# A nanobody interface with Staphylococcus VraC

The starting design is a 116-residue nanobody that meets the Staphylococcus protein VraC with all three CDR loops, mostly along target helices. All structures and outcomes here are computed predictions, plausible but not verified by measurement.

Target sequence: MRPSYNENIFKTIQFIEADVRAYCALFQQQYTGKVPVLMCAQLWPNFDLFSQFLNDKIILTETRVAKNKELIVDQSYHAHLTCISQRQIKNITKYQFCLQLTIQGEVCVEIEQTFIKEGGSGAV

Starting design: QLQLVESGGGLVQAGGSMRLSCAASGTIFGNLVGWHRQAPGKQRELVAKILFSQTTLDDSVKGRFTISRDNTKNTVYLQMNSLKVEDTAVYYCAALEFFRVIPDYWGQGTQVTVSS

Co-folded model of the target and the binder:
Amino acid sequence: MRPSYNENIFKTIQFIEADVRAYCALFQQQYTGKVPVLMCAQLWPNFDLFSQFLNDKIILTETRVAKNKELIVDQSYHAHLTCISQRQIKNITKYQFCLQLTIQGEVCVEIEQTFIKEGGSGAV
Amino acid sequence: QLQLVESGGGLVQAGGSMRLSCAASGTIFGNLVGWHRQAPGKQRELVAKILFSQTTLDDSVKGRFTISRDNTKNTVYLQMNSLKVEDTAVYYCAALEFFRVIPDYWGQGTQVTVSS
């Protein structure tokens, strides 16, 4: 199965203080007014792209994170999701997605996640 | 192993209101919890989701449905107002662990039937 979206999806997002404090308490981290970069993982379900996998068995195999600038609580960012690779070998399809958070054209955080899906697809 | 149990479904007339509850067997704070629905002959679709203070509603239910959570009861609610016949479906509660992209835990579902 191939995602039906264009490879580029954009959203404006904001991490509010109450949520960042809750995240920090959950993971036993000190709240500093900055957004922990791994909190960005909560953004993936906001992209409708993944709803098409609801009935599939998919497995997260790799997460890569790059932080170039701190994310600031209550600041608005542009979130840009891109499908950067889709490859099928036999009954396994490997997807690579990249999420970038930017402000004023500068990339602050980049998260790449790799998923594999078993079965069914004849995609080439 | 987190268990989710939906309740509150039933028969309601169009224009009416209903509240669904999703009781969890353990702490769901930190999990993204969503309500999905499946009408006969259709695929399951996300209706609403909540994580911490953040809520998201599908466009088809905005202004009519509200999702909320009571952490002391480990329960998530879906308040459905101004119900329409097309809201008829089995409603499922689902929870997603952090870093996941599709739900890890599903309830058994509760039937909501809206009659004209």

Numbering is sequential along each chain, not by an antibody scheme. CDR1 rests against target A22 and P45, while CDR2 hydrogen-bonds to target D19, P45 and N46. CDR3 covers a largely hydrophobic target surface that includes L38, F50, I58 and F115. Each trial modifies the baseline, the best design so far, and is compared with it.

## Contacts along the binding loops

Trial 1 changes F to R at position 99, and the binder is expected to bind far less tightly. In the baseline, this CDR3 phenylalanine lies against target L38 and A41. The variant cannot be placed reliably, so its contacts offer no explanation.

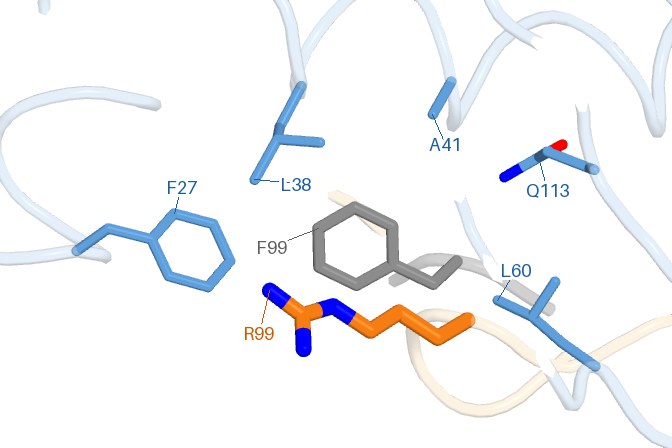
F to R at position 99, with the old side chain in gray, the new one in orange, and target residues including L38, A41 and L60 in blue. Here and below, any dashes link polar atoms that lie close in one sampled model; the discussion ignores those that don't recur across predictions.

Trial 2, F to E at position 52, is predicted to be strongly affinity-lowering. The CDR2 ring sits against target D19, A22 and Y23. Glutamate yields no dependable pose, plausibly because it removes aromatic packing and brings a negative charge near target D19.

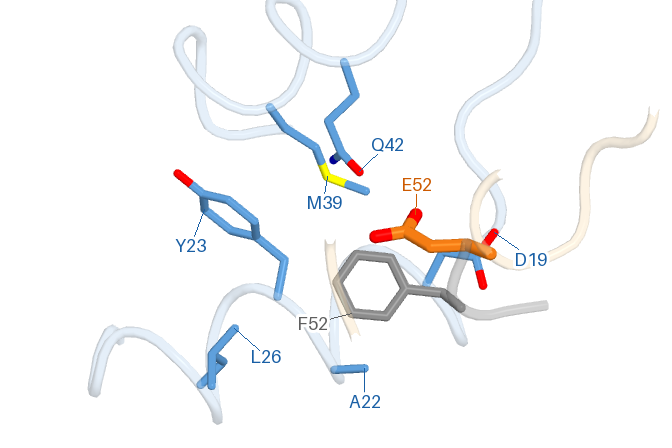
F to E at position 52, beside target D19, A22 and Y23.

Once K to S at position 49 is made in trial 3, the modelled grip is much looser than the baseline's. Binder K49 in CDR2 hydrogen-bonds to target N46 and the backbone of P45. Serine may be too short to reach them, although the variant's placement is uncertain.

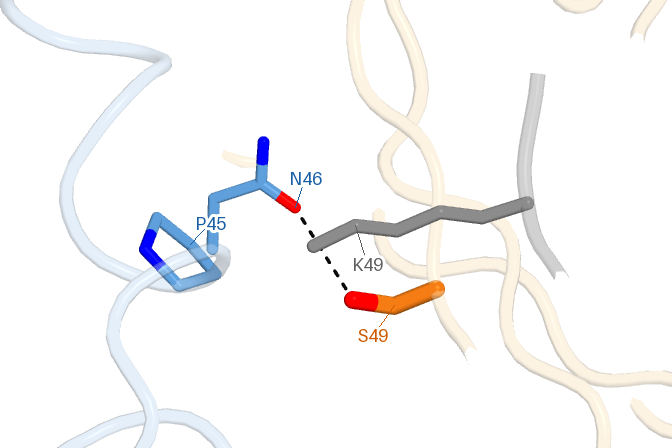
K to S at position 49, with target P45 and N46.

With V to G at position 101 in trial 4, the prediction is that the binder may well bind far less avidly. The CDR3 valine fits among target F50, I58 and F115. No reliable pose emerges with glycine, which probably leaves this hydrophobic pocket empty and makes the loop more flexible.

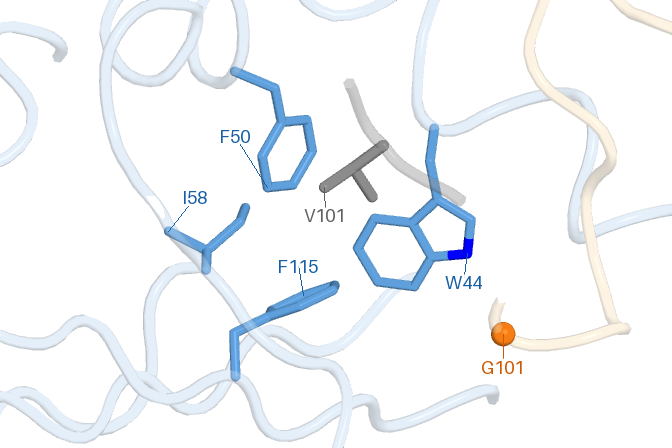
V to G at position 101, overlaid on the earlier pose among target F50, I58 and F115.

Trial 5 combines G to E at position 30 with F to N at position 52, and much weaker binding is expected. Binder G30 only grazes target L26, whereas binder F52 covers the helix around target A22. The variant has no clear placement. Losing the ring again may be responsible, but the new CDR1 charge could also contribute.

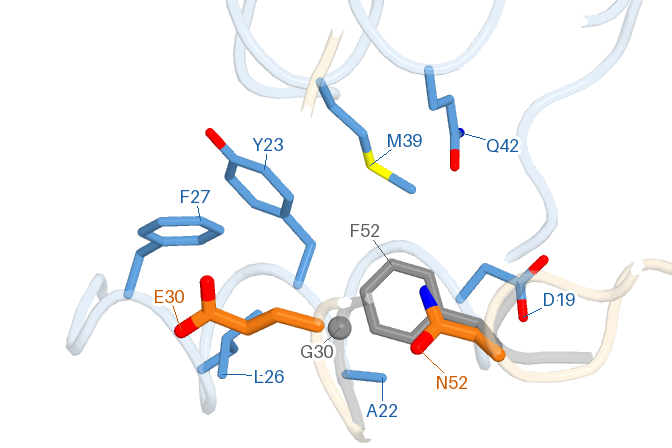
G to E at position 30 and F to N at position 52, overlaid on the earlier pose near target A22, Y23 and L26.

Trial 6, S to K at position 53 with P to V at position 103, is computed to lower affinity sharply. Binder S53 hydrogen-bonds to target D19 through both backbone and side chain, and binder P103 brushes target L54. Lysine might not fit where serine does, or CDR3 might need proline's rigidity; without a trustworthy pose, the cause stays open.

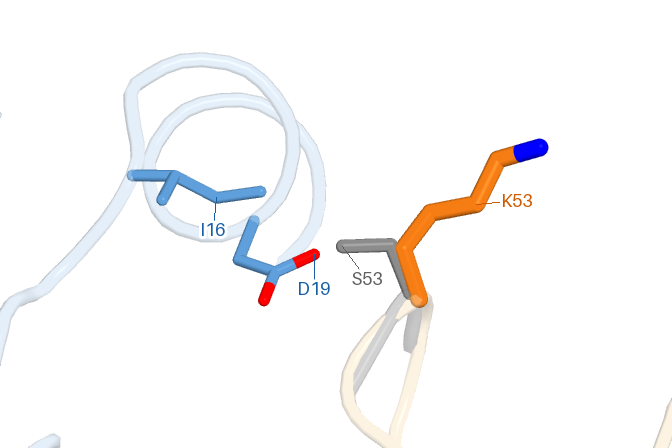
S to K at position 53, overlaid on the earlier pose beside target I16 and D19.

Once trial 7 changes V to L at position 101 and I to F at position 102, the predicted grip is far looser. The original pair lies against target F50, F53, L54, I58 and F115. Both replacements are hydrophobic but larger, which suggests a limit on size or shape, though the new contacts cannot be assigned.

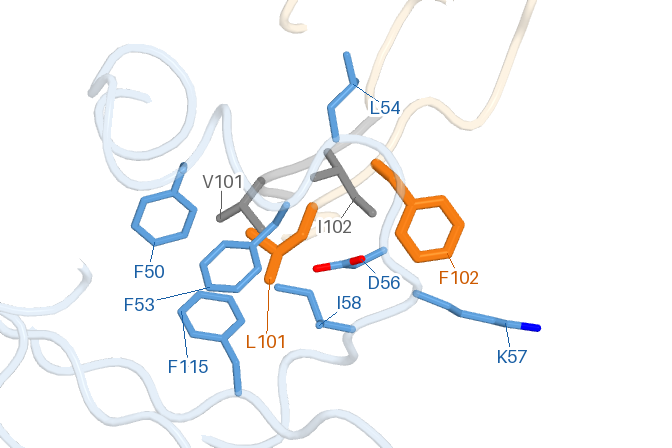
V to L at position 101 and I to F at position 102, with target F50, F53, L54, I58 and F115.

## CDR1 and the neighbouring loops

With F to A at position 29 in trial 8, the binder is predicted to bind more avidly. The phenylalanine rests on target A22, while alanine just reaches target L26. Binder F52 gains packing on target L26, and binder W106 replaces I102 against target L54. Removing the ring may let the loops settle differently, and this variant becomes the baseline.

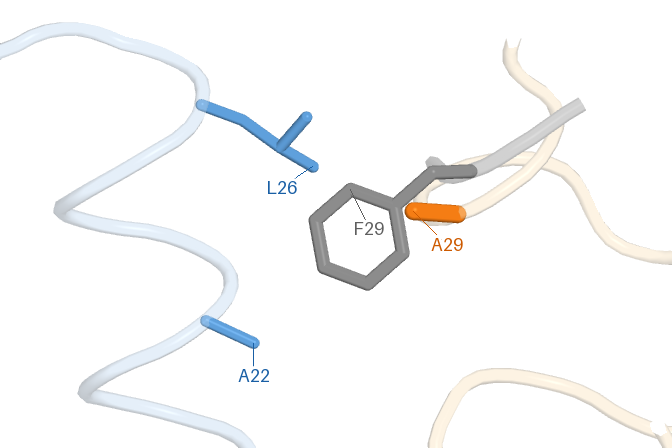
F to A at position 29, near target A22 and L26.

Trial 9 pairs T to D at position 56 with F to R at position 99, and the binder is expected to bind much less tightly. Binder T56 has no consistent partner, and binder F99 lies on target L38 and A41. The outcome echoes trial 1, but the uncertain pose leaves the role of each change unresolved.

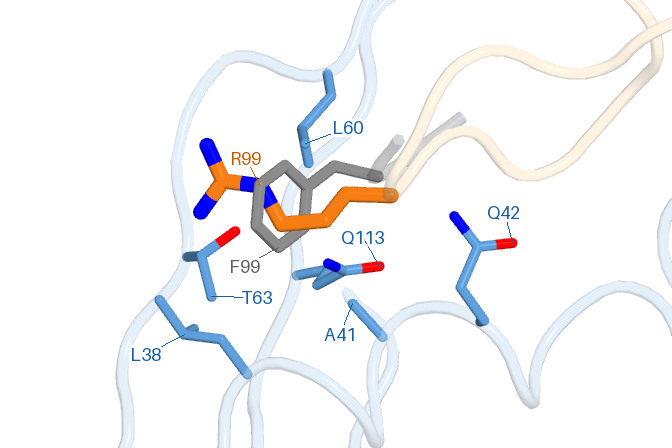
F to R at position 99, with target L38, A41, L60 and T63.

Trial 10, L to N at position 51 with Q to V at position 54, is predicted to be strongly affinity-lowering. In CDR2, L51 leans on target Q42, and Q54 lightly contacts target I16 and D19. The variant finds no convincing placement, and either the lost leucine packing or the lost glutamine amide could matter.

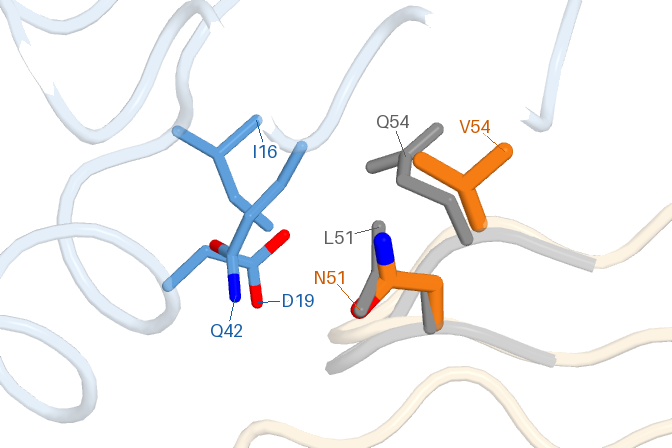
L to N at position 51 and Q to V at position 54, overlaid on the earlier pose with target I16, D19 and Q42.

Once trial 11 changes L to Y at position 96 and F to R at position 99, the modelled grip is far tighter. Tyrosine keeps leucine's contact with target P45. Arginine lies along target A41, L60 and T63, hydrogen-bonds to T63, and bonds to target Q113 through its own backbone. Binder R100 also gains packing on target L60, and binder I102 regains target L54.

Both changes enter the baseline. Since the same arginine fares poorly in trials 1 and 9, Y96 may help CDR3 reach the target's strands, but tyrosine is not tested alone.

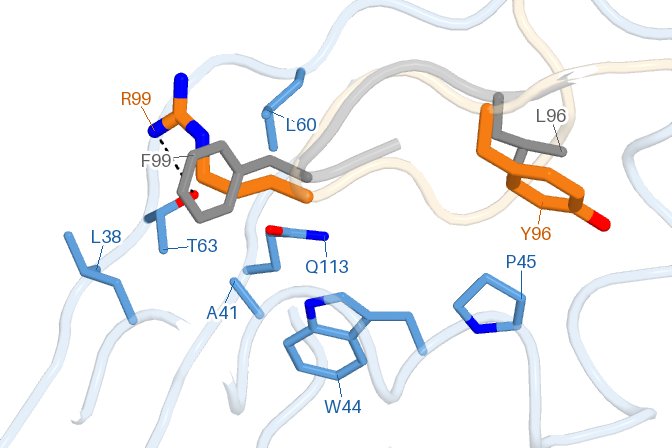
L to Y at position 96 and F to R at position 99, with target P45, L60, T63 and Q113.

With L to D at position 32 and K to R at position 49 in trial 12, predicted binding is far less avid. Binder L32 covers target P45, while binder K49 now only skims target P45 and N46. The new pose is unreliable, but a charge against the nonpolar proline ring or the bulk of arginine could be costly.

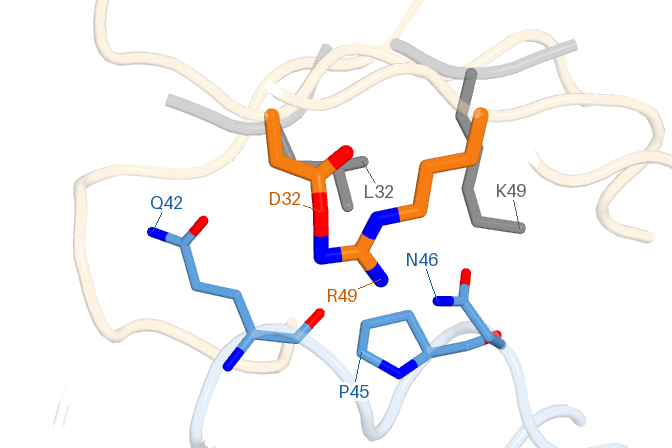
L to D at position 32 and K to R at position 49, near target Q42, P45 and N46.

Trial 13 changes A to I at position 29 and R to Y at position 100, and much weaker binding is expected. In the baseline, binder A29 sits against target L26 and binder R100 against target L60. Renewed bulk at position 29 would fit the lesson of trial 8, but the variant cannot be positioned with confidence and neither change is isolated.

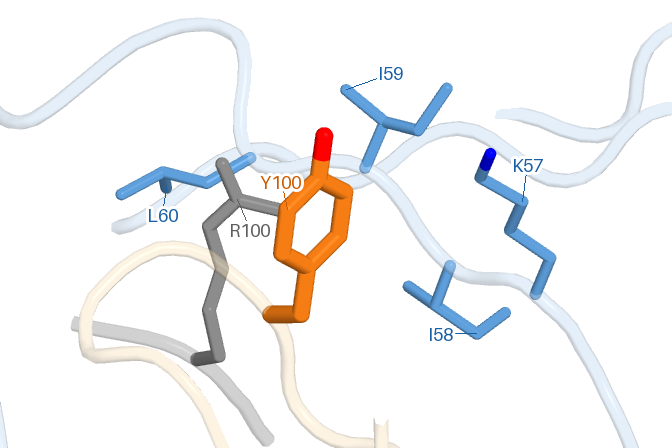
R to Y at position 100, beside target K57, I58, I59 and L60.

## The hydrophobic patch and its polar surroundings

Trial 14, I to K at position 102, is computed to lower affinity greatly. Isoleucine nestles against target F53, L54 and I58. Lysine retains only I58 of these and hydrogen-bonds to the backbone of target D56. Binder K49 gains packing on target N46, but binder R100 leaves target L60. The new bond apparently cannot repay the lost hydrophobic contact.

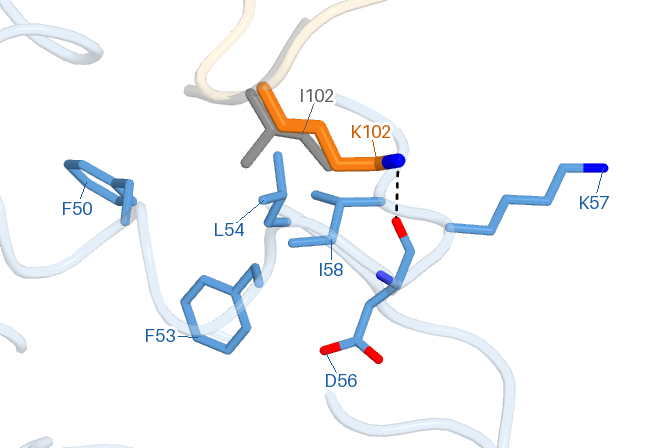
I to K at position 102, with target F53, L54, D56 and I58.

Once trial 15 changes K to N at position 49 and T to D at position 56, the predicted grip is tighter than the baseline's. Binder N49 hydrogen-bonds to target N46, which lysine was scarcely touching. Where threonine had no steady partner, binder D56 forms a salt bridge with target K11 and rests on target N46.

Binder L51 and F98 gain contact with target L43 and Y23, respectively. Binder A29 and R99 lose packing on target L26 and T63, and binder Q54 loses its bond to target D19. The new polar pairings plausibly outweigh these losses, and both changes carry forward.

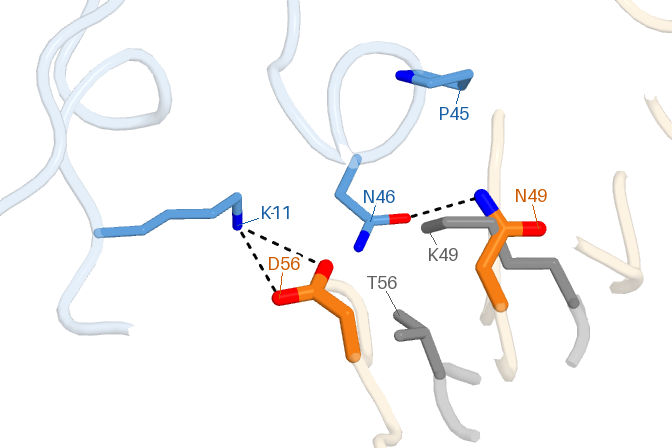
K to N at position 49 and T to D at position 56, with target K11, P45 and N46.

With L to V at position 32 in trial 16, the prediction is that the binder may well bind more avidly. Both side chains cover target P45, but the smaller one may let its neighbours approach: binder N49 now bonds to the P45 backbone, and framework L46 meets target D48. The contacts just gained by binder L51 and F98 disappear, and binder D58 nears the like-charged target D48. Valine joins the baseline.

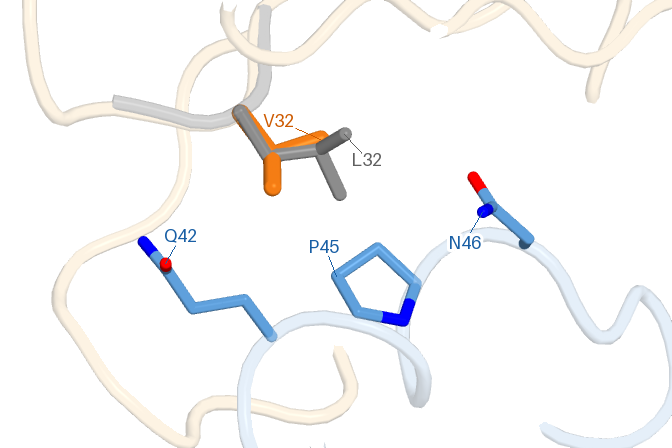
L to V at position 32, beside target Q42, P45 and N46.

Trial 17 changes P to L at position 103, and the binder is expected to bind far less tightly. Proline sits on target L54, whereas leucine only grazes target I58 in a shifted pose. Binder Y96 moves from target P45 to L54, binder L46 moves from target D48 to S51, and binder F98 loses target L38. Proline's rigidity probably keeps CDR3 aligned.

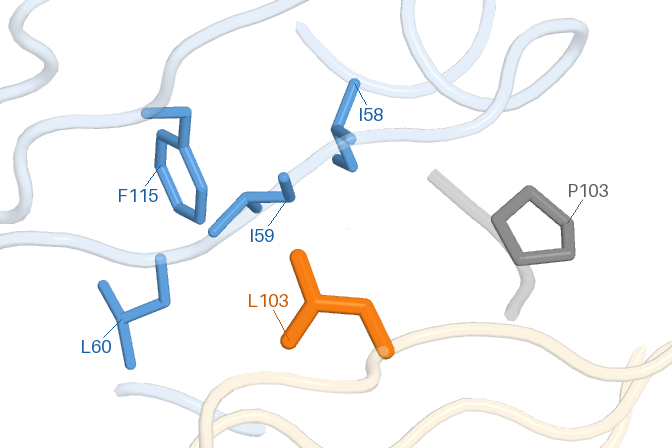
P to L at position 103, with the old binder overlaid on the new pose near target I58, L60 and F115.

Trial 18, R to S at position 99, is predicted to be roughly affinity-preserving. Serine gives up arginine's contacts with target A41, L60 and T63, but keeps the backbone bond to target Q113 and adds a side-chain bond to it. Binder Q54 also gains a backbone bond to target D19. Backbone placement may thus matter more here than charge or length. The baseline retains arginine.

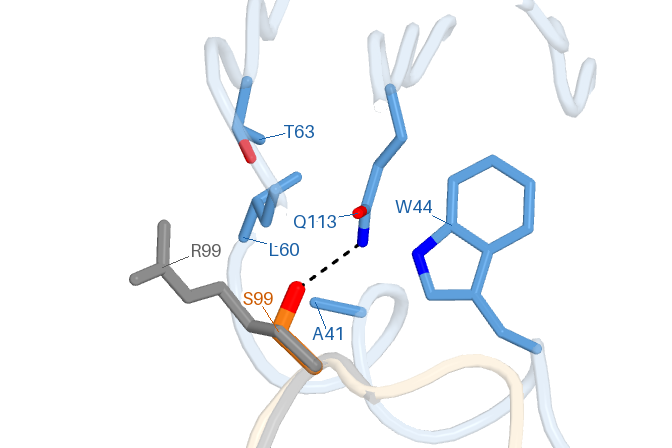
R to S at position 99, with target A41, L60, T63 and Q113.

## The whole interface

The best design is the variant from trial 16, predicted to bind far more tightly than the start. It carries A29, V32, N49, D56, Y96 and R99.

Final design: QLQLVESGGGLVQAGGSMRLSCAASGTIAGNVVGWHRQAPGKQRELVANILFSQTDLDDSVKGRFTISRDNTKNTVYLQMNSLKVEDTAVYYCAAYEFRRVIPDYWGQGTQVTVSS

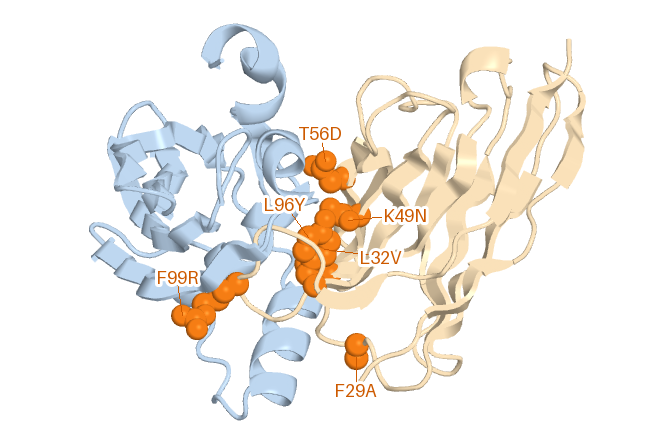
The final complex, with the target in pale blue, the binder in pale orange, and side chains that differ from the start as orange spheres.

Against VraC, the predictions favor a CDR3 with moderately sized aliphatic residues, V101 and I102, on the patch around target F50, supported by a rigid P103. They favor an aromatic F52 against the helix bearing target A22 and Y23, with the small polar S53 bonded to target D19. In CDR1, smaller nonpolar side chains are preferred: alanine at 29 and valine at 32.

Other preferences come in pairs. Binder N49 and D56 together supply polar partners for target N46 and K11. Binder Y96 lies on target P45 alongside an arginine or serine at 99 whose backbone bonds to target Q113. The predictions disfavor arginine at 99 without that tyrosine, serine at 49, loss of the ring at 52, glycine at 101, lysine at 102, leucine at 103, and enlarging 101 and 102 together.